The target is the Arabidopsis thaliana G-type lectin S-receptor-like serine/threonine-protein kinase SD3-1 (SD31).

Target sequence: EIQLGSKLVVGENTLWVSNNGDFALGFFNPPGLLNRFSIGIWFNSNSIPYDQRKVVWVAGAGVVVSDNSSYFELTRNGELVLFDSLLGVPVWNSKTNRFSVSSALLRDDGNLVLLKDREEIVWQSFG

Starting antibody Fv, numbered sequentially along each chain: VH: QVQLQESGPGLVKPSQTLSLTCSFSGFSFSTSGYYVGWIRQPSGKGLEWLAHIVLSGITSYNPSLKSRLTISKDTSKNQVSLKITSVTAADTAVYFCARIRYDFFMGYTAMDVWGQGTLVTVSS VL: DIQMTQSTSSLSASVGDRVTITCRASQSIYNYLSWYQQKPGKAVKLLIYDASNLETGVPSRFSGSGSGTDYTLTISSLQQEDFATYFCQQYNNVPLTFGQGTKLEIK

Computed backbone of the complex, before any changes:
Amino acid sequence: EIQLGSKLVVGENTLWVSNNGDFALGFFNPPGLLNRFSIGIWFNSNSIPYDQRKVVWVAGAGVVVSDNSSYFELTRNGELVLFDSLLGVPVWNSKTNRFSVSSALLRDDGNLVLLKDREEIVWQSFG
Amino acid sequence: QVQLQESGPGLVKPSQTLSLTCSFSGFSFSTSGYYVGWIRQPSGKGLEWLAHIVLSGITSYNPSLKSRLTISKDTSKNQVSLKITSVTAADTAVYFCARIRYDFFMGYTAMDVWGQGTLVTVSS
Amino acid sequence: DIQMTQSTSSLSASVGDRVTITCRASQSIYNYLSWYQQKPGKAVKLLIYDASNLETGVPSRFSGSGSGTDYTLTISSLQQEDFATYFCQQYNNVPLTFGQGTKLEIK
């Protein structure tokens, strides 16, 4: 379970992983782009090289950041925020700061969800 | 061992289409972490990147030449081809293909293996 | 487009010398920079990637440094086989661009 204040940073090679390990969420370089990074969810298998993995969801429908200090954060206000450190601005957010989010979870089906009271889904990556 | 080898016509007349092929071994498009690209060098001059192609078929072109360039791949043959239309004397150069290293998290790094190059002369 | 400038086109040195080759980008490139060695009749060889990382199989006398817009390649003790032309190249943005090269010649 992902706590408020949790953050992923481009270049640190850290991931949010589902409980059974089948899915991971992290930064990646979309093929064909230079120095551009997206947040995505992919099927996580040690037997598949990273560049052959299928990304099943991308935050902001493909929004990118351009700096290895850029980050993706579940803020203490309960928002998912993708921040471009070079531009000094957020480029996407989940718009959930009024939803009483207590935590996030990357589910074993690959769905990223935001939870109220650690139980009620108030936002999800898949519709 | 990784090898790339360029092949081309040697001599092309002005206004014709220049066709180049890069054949490679020791890796394939099914091998993770690589693109293939084309670079040229006119005699006594610097290197100019032309285009590259990823496994999925996504292409990237030098904007100054984009209208005249087509890069394509044949994954079954481990080949990448480049076509340059409407050539002039300015297209006379040694043409190199190179492997470009790609990391899923950090993106491009470098052109880690180059071919020997093939000279193409545009002359009447 | 990001212009890469190698201010020295030719440099004379002797075996054993310490040699520094410089490269400047027209804007910050965040260490997305590689160095290459070119000899006549031979394939271009990657020396340094990500500004400072030594490529496998390249002698440790080669090193790279720099940040922002200013980068250097250093050869700590020049060997006979190091006489060649050296290019920097940025991969921060398309088009990928190279410096014009620095030819290292025997004195």

Every structure and binding outcome here is computed, and none has been measured.

The first design, H:F104M, is predicted to bind more weakly than the start, which remains the current lead. (H: and L: mark the binder's heavy and light chains; target residues have no prefix.) In CDR-H3, H:F104 rests against F28, W42 and Y50 and shares a backbone hydrogen bond with N29. Methionine gives no reliable pose, perhaps because a flexible chain fills this aromatic pocket poorly.

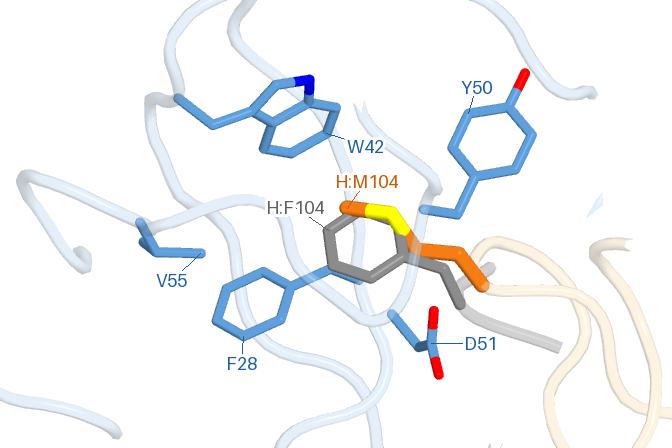
H:F104M is shown with F28, W42 and Y50, with the old side chain gray, the new one orange and target residues blue. These views use one predicted model apiece and draw its polar contacts as dashes; the text goes by what most predictions agree on, which may be fewer bonds.

The model suggests that H:F104Y leaves affinity lower than before. Tyrosine keeps the ring that meets F28, W42 and Y50, yet its placement is uncertain. One possibility is that its hydroxyl is costly to bury among these largely nonpolar side chains.

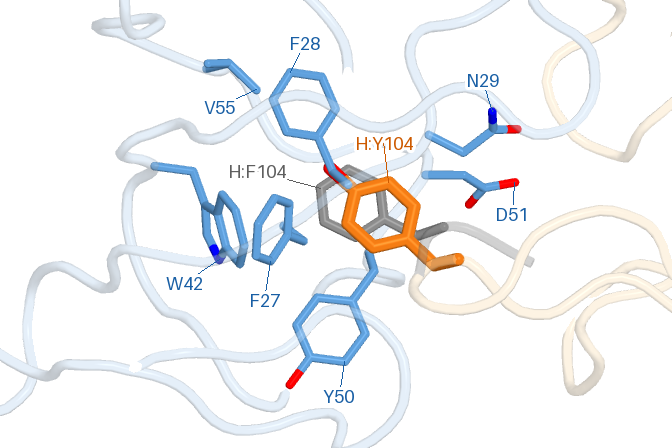
H:F104Y is shown with target residues including F28, W42 and Y50.

As a result of H:M106W, predicted affinity decreases. H:M106, also in CDR-H3, lies against G11. A rigid indole may be too bulky there, though without a dependable pose the contacts cannot confirm it.

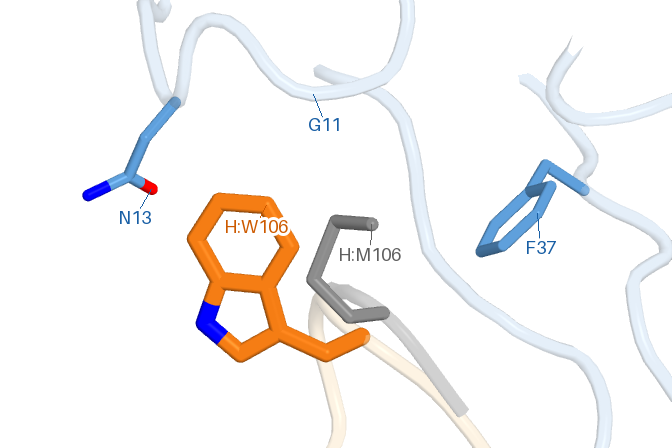
H:M106W appears with the target's G11, N13 and F37.

Incorporating H:F104W is expected to boost affinity, and this design becomes the current lead. Tryptophan retains the contacts with F28, W42 and Y50 and the backbone bond to N29, while also reaching D51 and V55. The pocket seems to favor a broad ring system without a projecting hydroxyl.

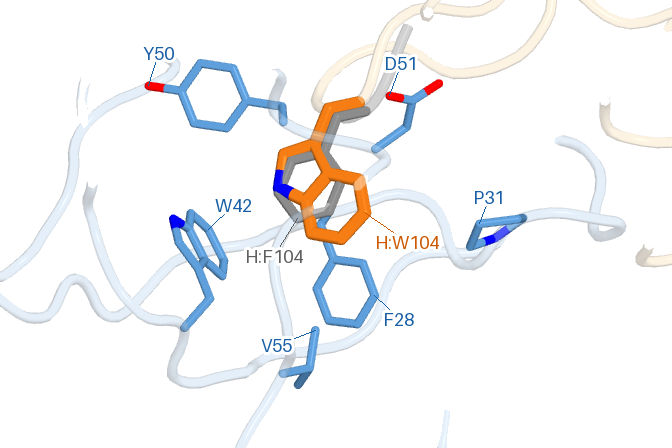
H:F104W is drawn with the target's F28, W42, Y50, D51 and V55.

For L:N92D+L:V94W, predicted binding is essentially unchanged, so neither CDR-L3 replacement is kept. Aspartate hydrogen-bonds to N35 as asparagine does. Tryptophan preserves the packing against L34 and adds a hydrogen bond to the G32 backbone. Elsewhere, H:S32 and H:L55 gain contacts while H:F105 loses Y50, so gains and losses may cancel.

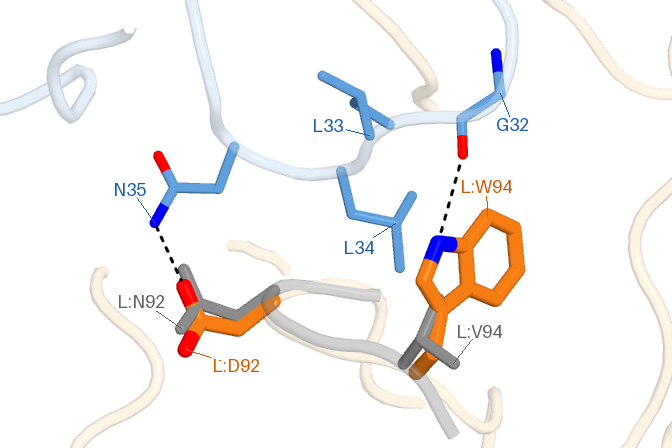
L:N92D+L:V94W is shown with the target's G32, L33, L34 and N35.

The model suggests that H:I58G leaves affinity far lower than before. In the current lead, H:I58 of CDR-H2 only grazes P31 and G32, and the glycine design has no trustworthy pose. Such light contact does not explain so large a loss; glycine may loosen the binder's own loop.

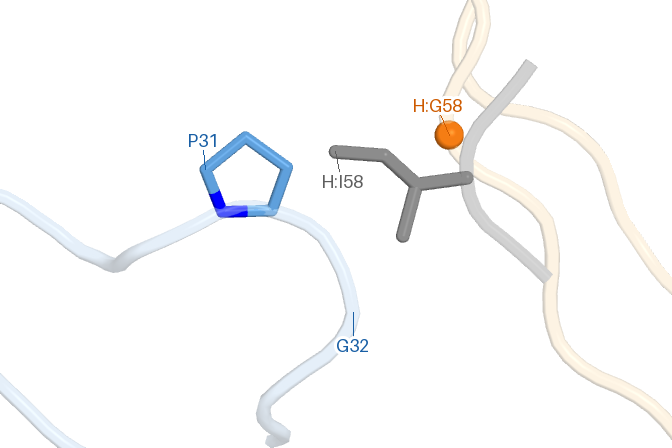
H:I58G appears with the target's P31 and G32.

As a result of L:Y30S+L:V94Y, computed affinity increases greatly, and both replacements enter the current lead. In CDR-L1, serine gives up the tyrosine's contact with the target's L86 and finds no lasting partner. L:Y94 lies against L34, as valine does. A broader ring may cover that leucine better, but the contacts neither explain the size of the gain nor show which replacement supplies it.

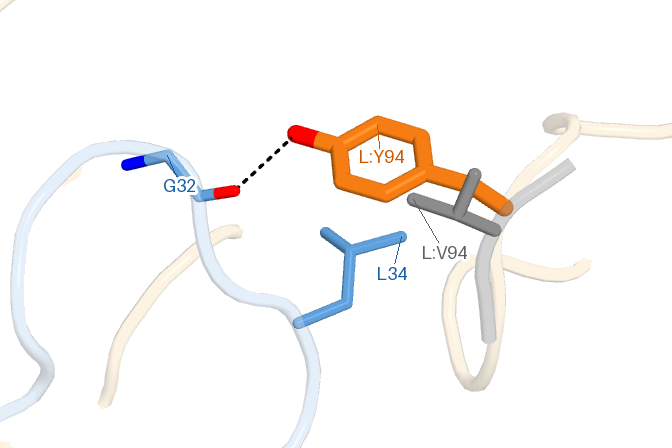
L:V94Y is drawn with the target's G32 and L34.

Incorporating H:L55Y+H:S60N is predicted to raise affinity, and this CDR-H2 pair is carried forward. Neither leucine nor tyrosine at H:55 touches the target consistently, and both serine and asparagine at H:60 merely brush G32. The contacts leave this improvement unexplained.

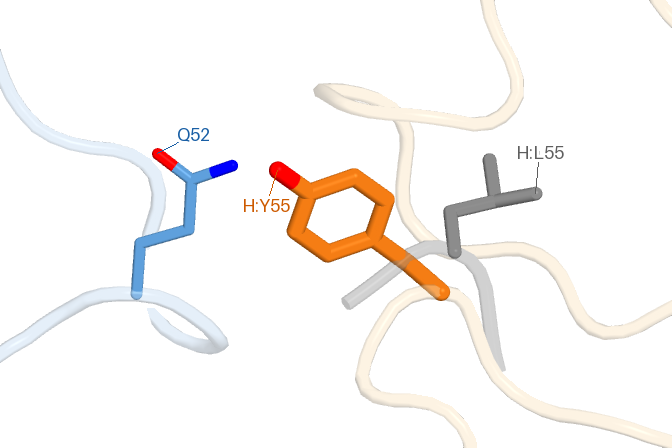
H:L55Y is shown with the target's Q52.

With H:W104M+H:M106Q, predicted binding is greatly weakened relative to the current lead. Methionine at H:104 keeps F28, W42 and the backbone bond to N29 but loses Y50 and V55. Glutamine at H:106 trades packing against G11 for glancing contact with N13 and F37. A poorly filled pocket would agree with the H:F104M result, although the glutamine may share responsibility.

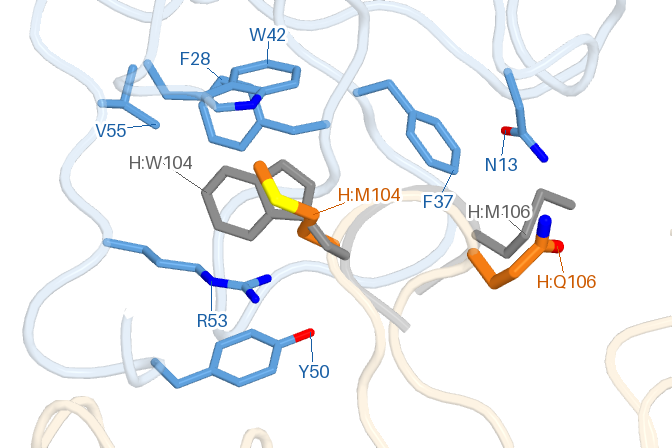
H:W104M+H:M106Q appears with target residues including N13, F28, F37, W42 and Y50.

The model suggests that H:N60H+H:M106H leaves affinity about where it was, and the current lead stands. H:H60 turns a marginal contact with G32 into packing and a hydrogen bond to its backbone. H:H106 leaves G11 and only skims N29, F37 and D67. Nearby, CDR-H1 gains hydrogen bonds, while H:F105 loses N13 and L:Y94 loses its packing against G32. New hydrogen bonds alone evidently do not guarantee a better prediction.

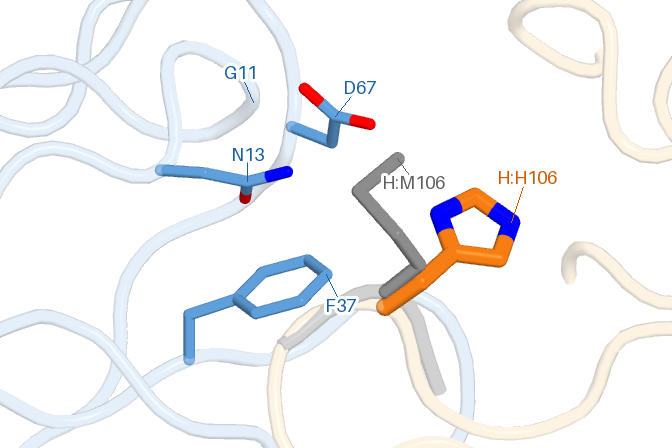
H:M106H is drawn with the target's G11, N13, F37 and D67.

As a result of H:V54Y+H:M106R, modelled affinity increases, making this the current lead. Where H:V54 scarcely reaches P31 and G32, tyrosine lies against P31 and hydrogen-bonds to D51. Arginine exchanges the G11 contact for a salt bridge with D67, and H:F105 gains contact with L15. Both replacements make chemical sense: aromatic rings pack well against proline, and arginine brings a long reach and a positive charge, a combination that tryptophan, glutamine and histidine lack. Neither is tested alone, so the credit belongs to the pair.

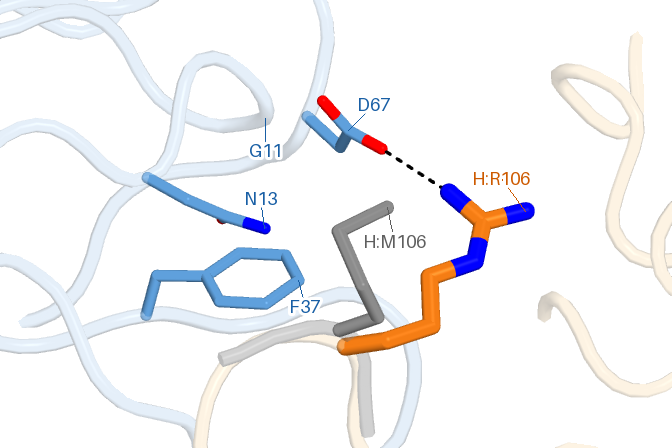
H:M106R is shown with the target's G11, N13, F37 and D67.

Incorporating H:S32N+L:N92V is not expected to alter affinity appreciably, and the pair is not retained. At H:32, either side chain stays on the fringe of D51 and Q52. Valine at L:92 replaces the hydrogen bond to N35 with packing. That bond may be dispensable, or new contacts from H:Y55 to D51 and Q52 may make up for it.

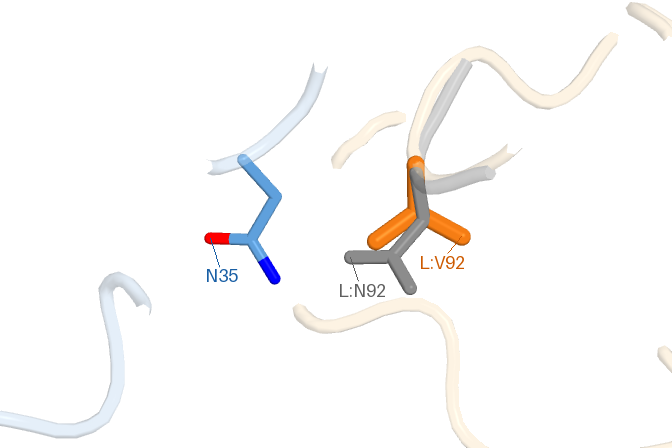
L:N92V appears with the target's N35.

For H:I58N+H:Y102R, computed binding is much weaker than in the current lead. Asparagine loses the isoleucine's packing against P31. Arginine keeps a hydrogen bond to the N29 backbone, adds another to N29 and forms a salt bridge with D51, but gives up the tyrosine's packing against N29, P31 and D51. H:Y54 also loses P31, and H:Y35 loses its bond to G32. Uncovering the proline plausibly costs more than the polar contacts return, though the two replacements cannot be judged separately.

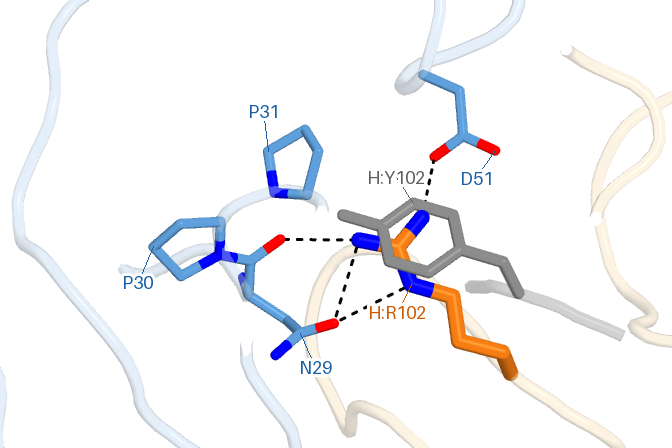
H:Y102R is drawn with the target's N29, P30, P31 and D51.

The model suggests that H:Y54H+H:W104L leaves affinity far lower than before. Histidine stays against P31 but lacks the hydrogen bond to D51. Leucine keeps F28 and the backbone bond to N29 while losing W42, Y50, D51 and V55. The salt bridge from H:R106 to D67 disappears too, as do the H:F105 contacts with N13 and L15. An underfilled pocket may unsettle the rest of CDR-H3, but either replacement could contribute.

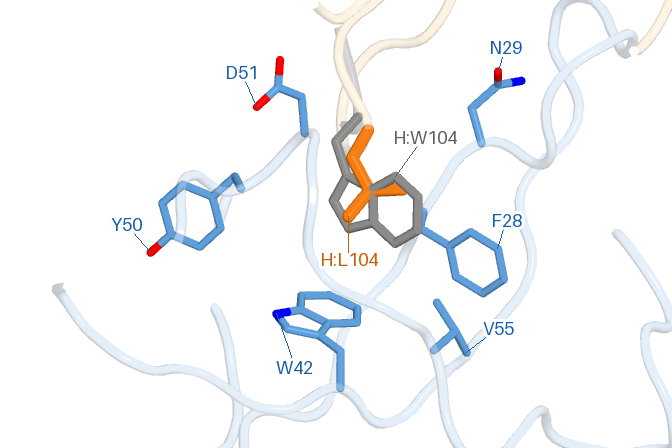
H:W104L is shown with the target's F28, N29, W42, Y50, D51 and V55.

The best design overall is H:V54Y+H:L55Y+H:S60N+H:F104W+H:M106R+L:Y30S+L:V94Y. It is predicted to bind far better than the start, and its interface is modelled with confidence.

Its sequence is: VH: QVQLQESGPGLVKPSQTLSLTCSFSGFSFSTSGYYVGWIRQPSGKGLEWLAHIYYSGITNYNPSLKSRLTISKDTSKNQVSLKITSVTAADTAVYFCARIRYDWFRGYTAMDVWGQGTLVTVSS VL: DIQMTQSTSSLSASVGDRVTITCRASQSISNYLSWYQQKPGKAVKLLIYDASNLETGVPSRFSGSGSGTDYTLTISSLQQEDFATYFCQQYNNYPLTFGQGTKLEIK

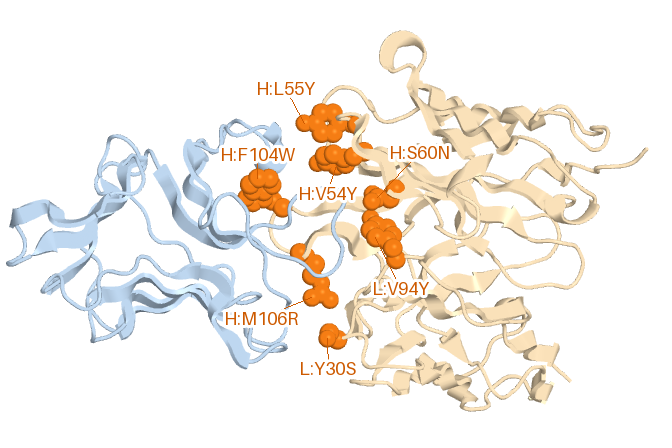
The whole final complex is shown with the target pale blue, the binder pale orange and the side chains that differ from the start as orange spheres.

Against this target, the predictions favor an interface centered on CDR-H3. They prefer tryptophan at H:104, filling the pocket of F28, W42, Y50 and V55 while its backbone pairs with N29, with H:F105 alongside. Around P31, the best design places tyrosines at H:54 and H:102 and isoleucine at H:58. It also offers arginine at H:106 to D67, tyrosines at L:94 and H:108 to L34, and hydrogen bonds from H:Y35, H:N60 and L:Y94 to the G32 backbone. Of the retained replacements, only H:F104W is supported on its own; the others are supported as pairs.

H:32 and L:92 appear tolerant of the replacements tried. The predictions argue against methionine, tyrosine and probably leucine at H:104, tryptophan at H:106, glycine at H:58, and trading the packing around P31 for polar contacts.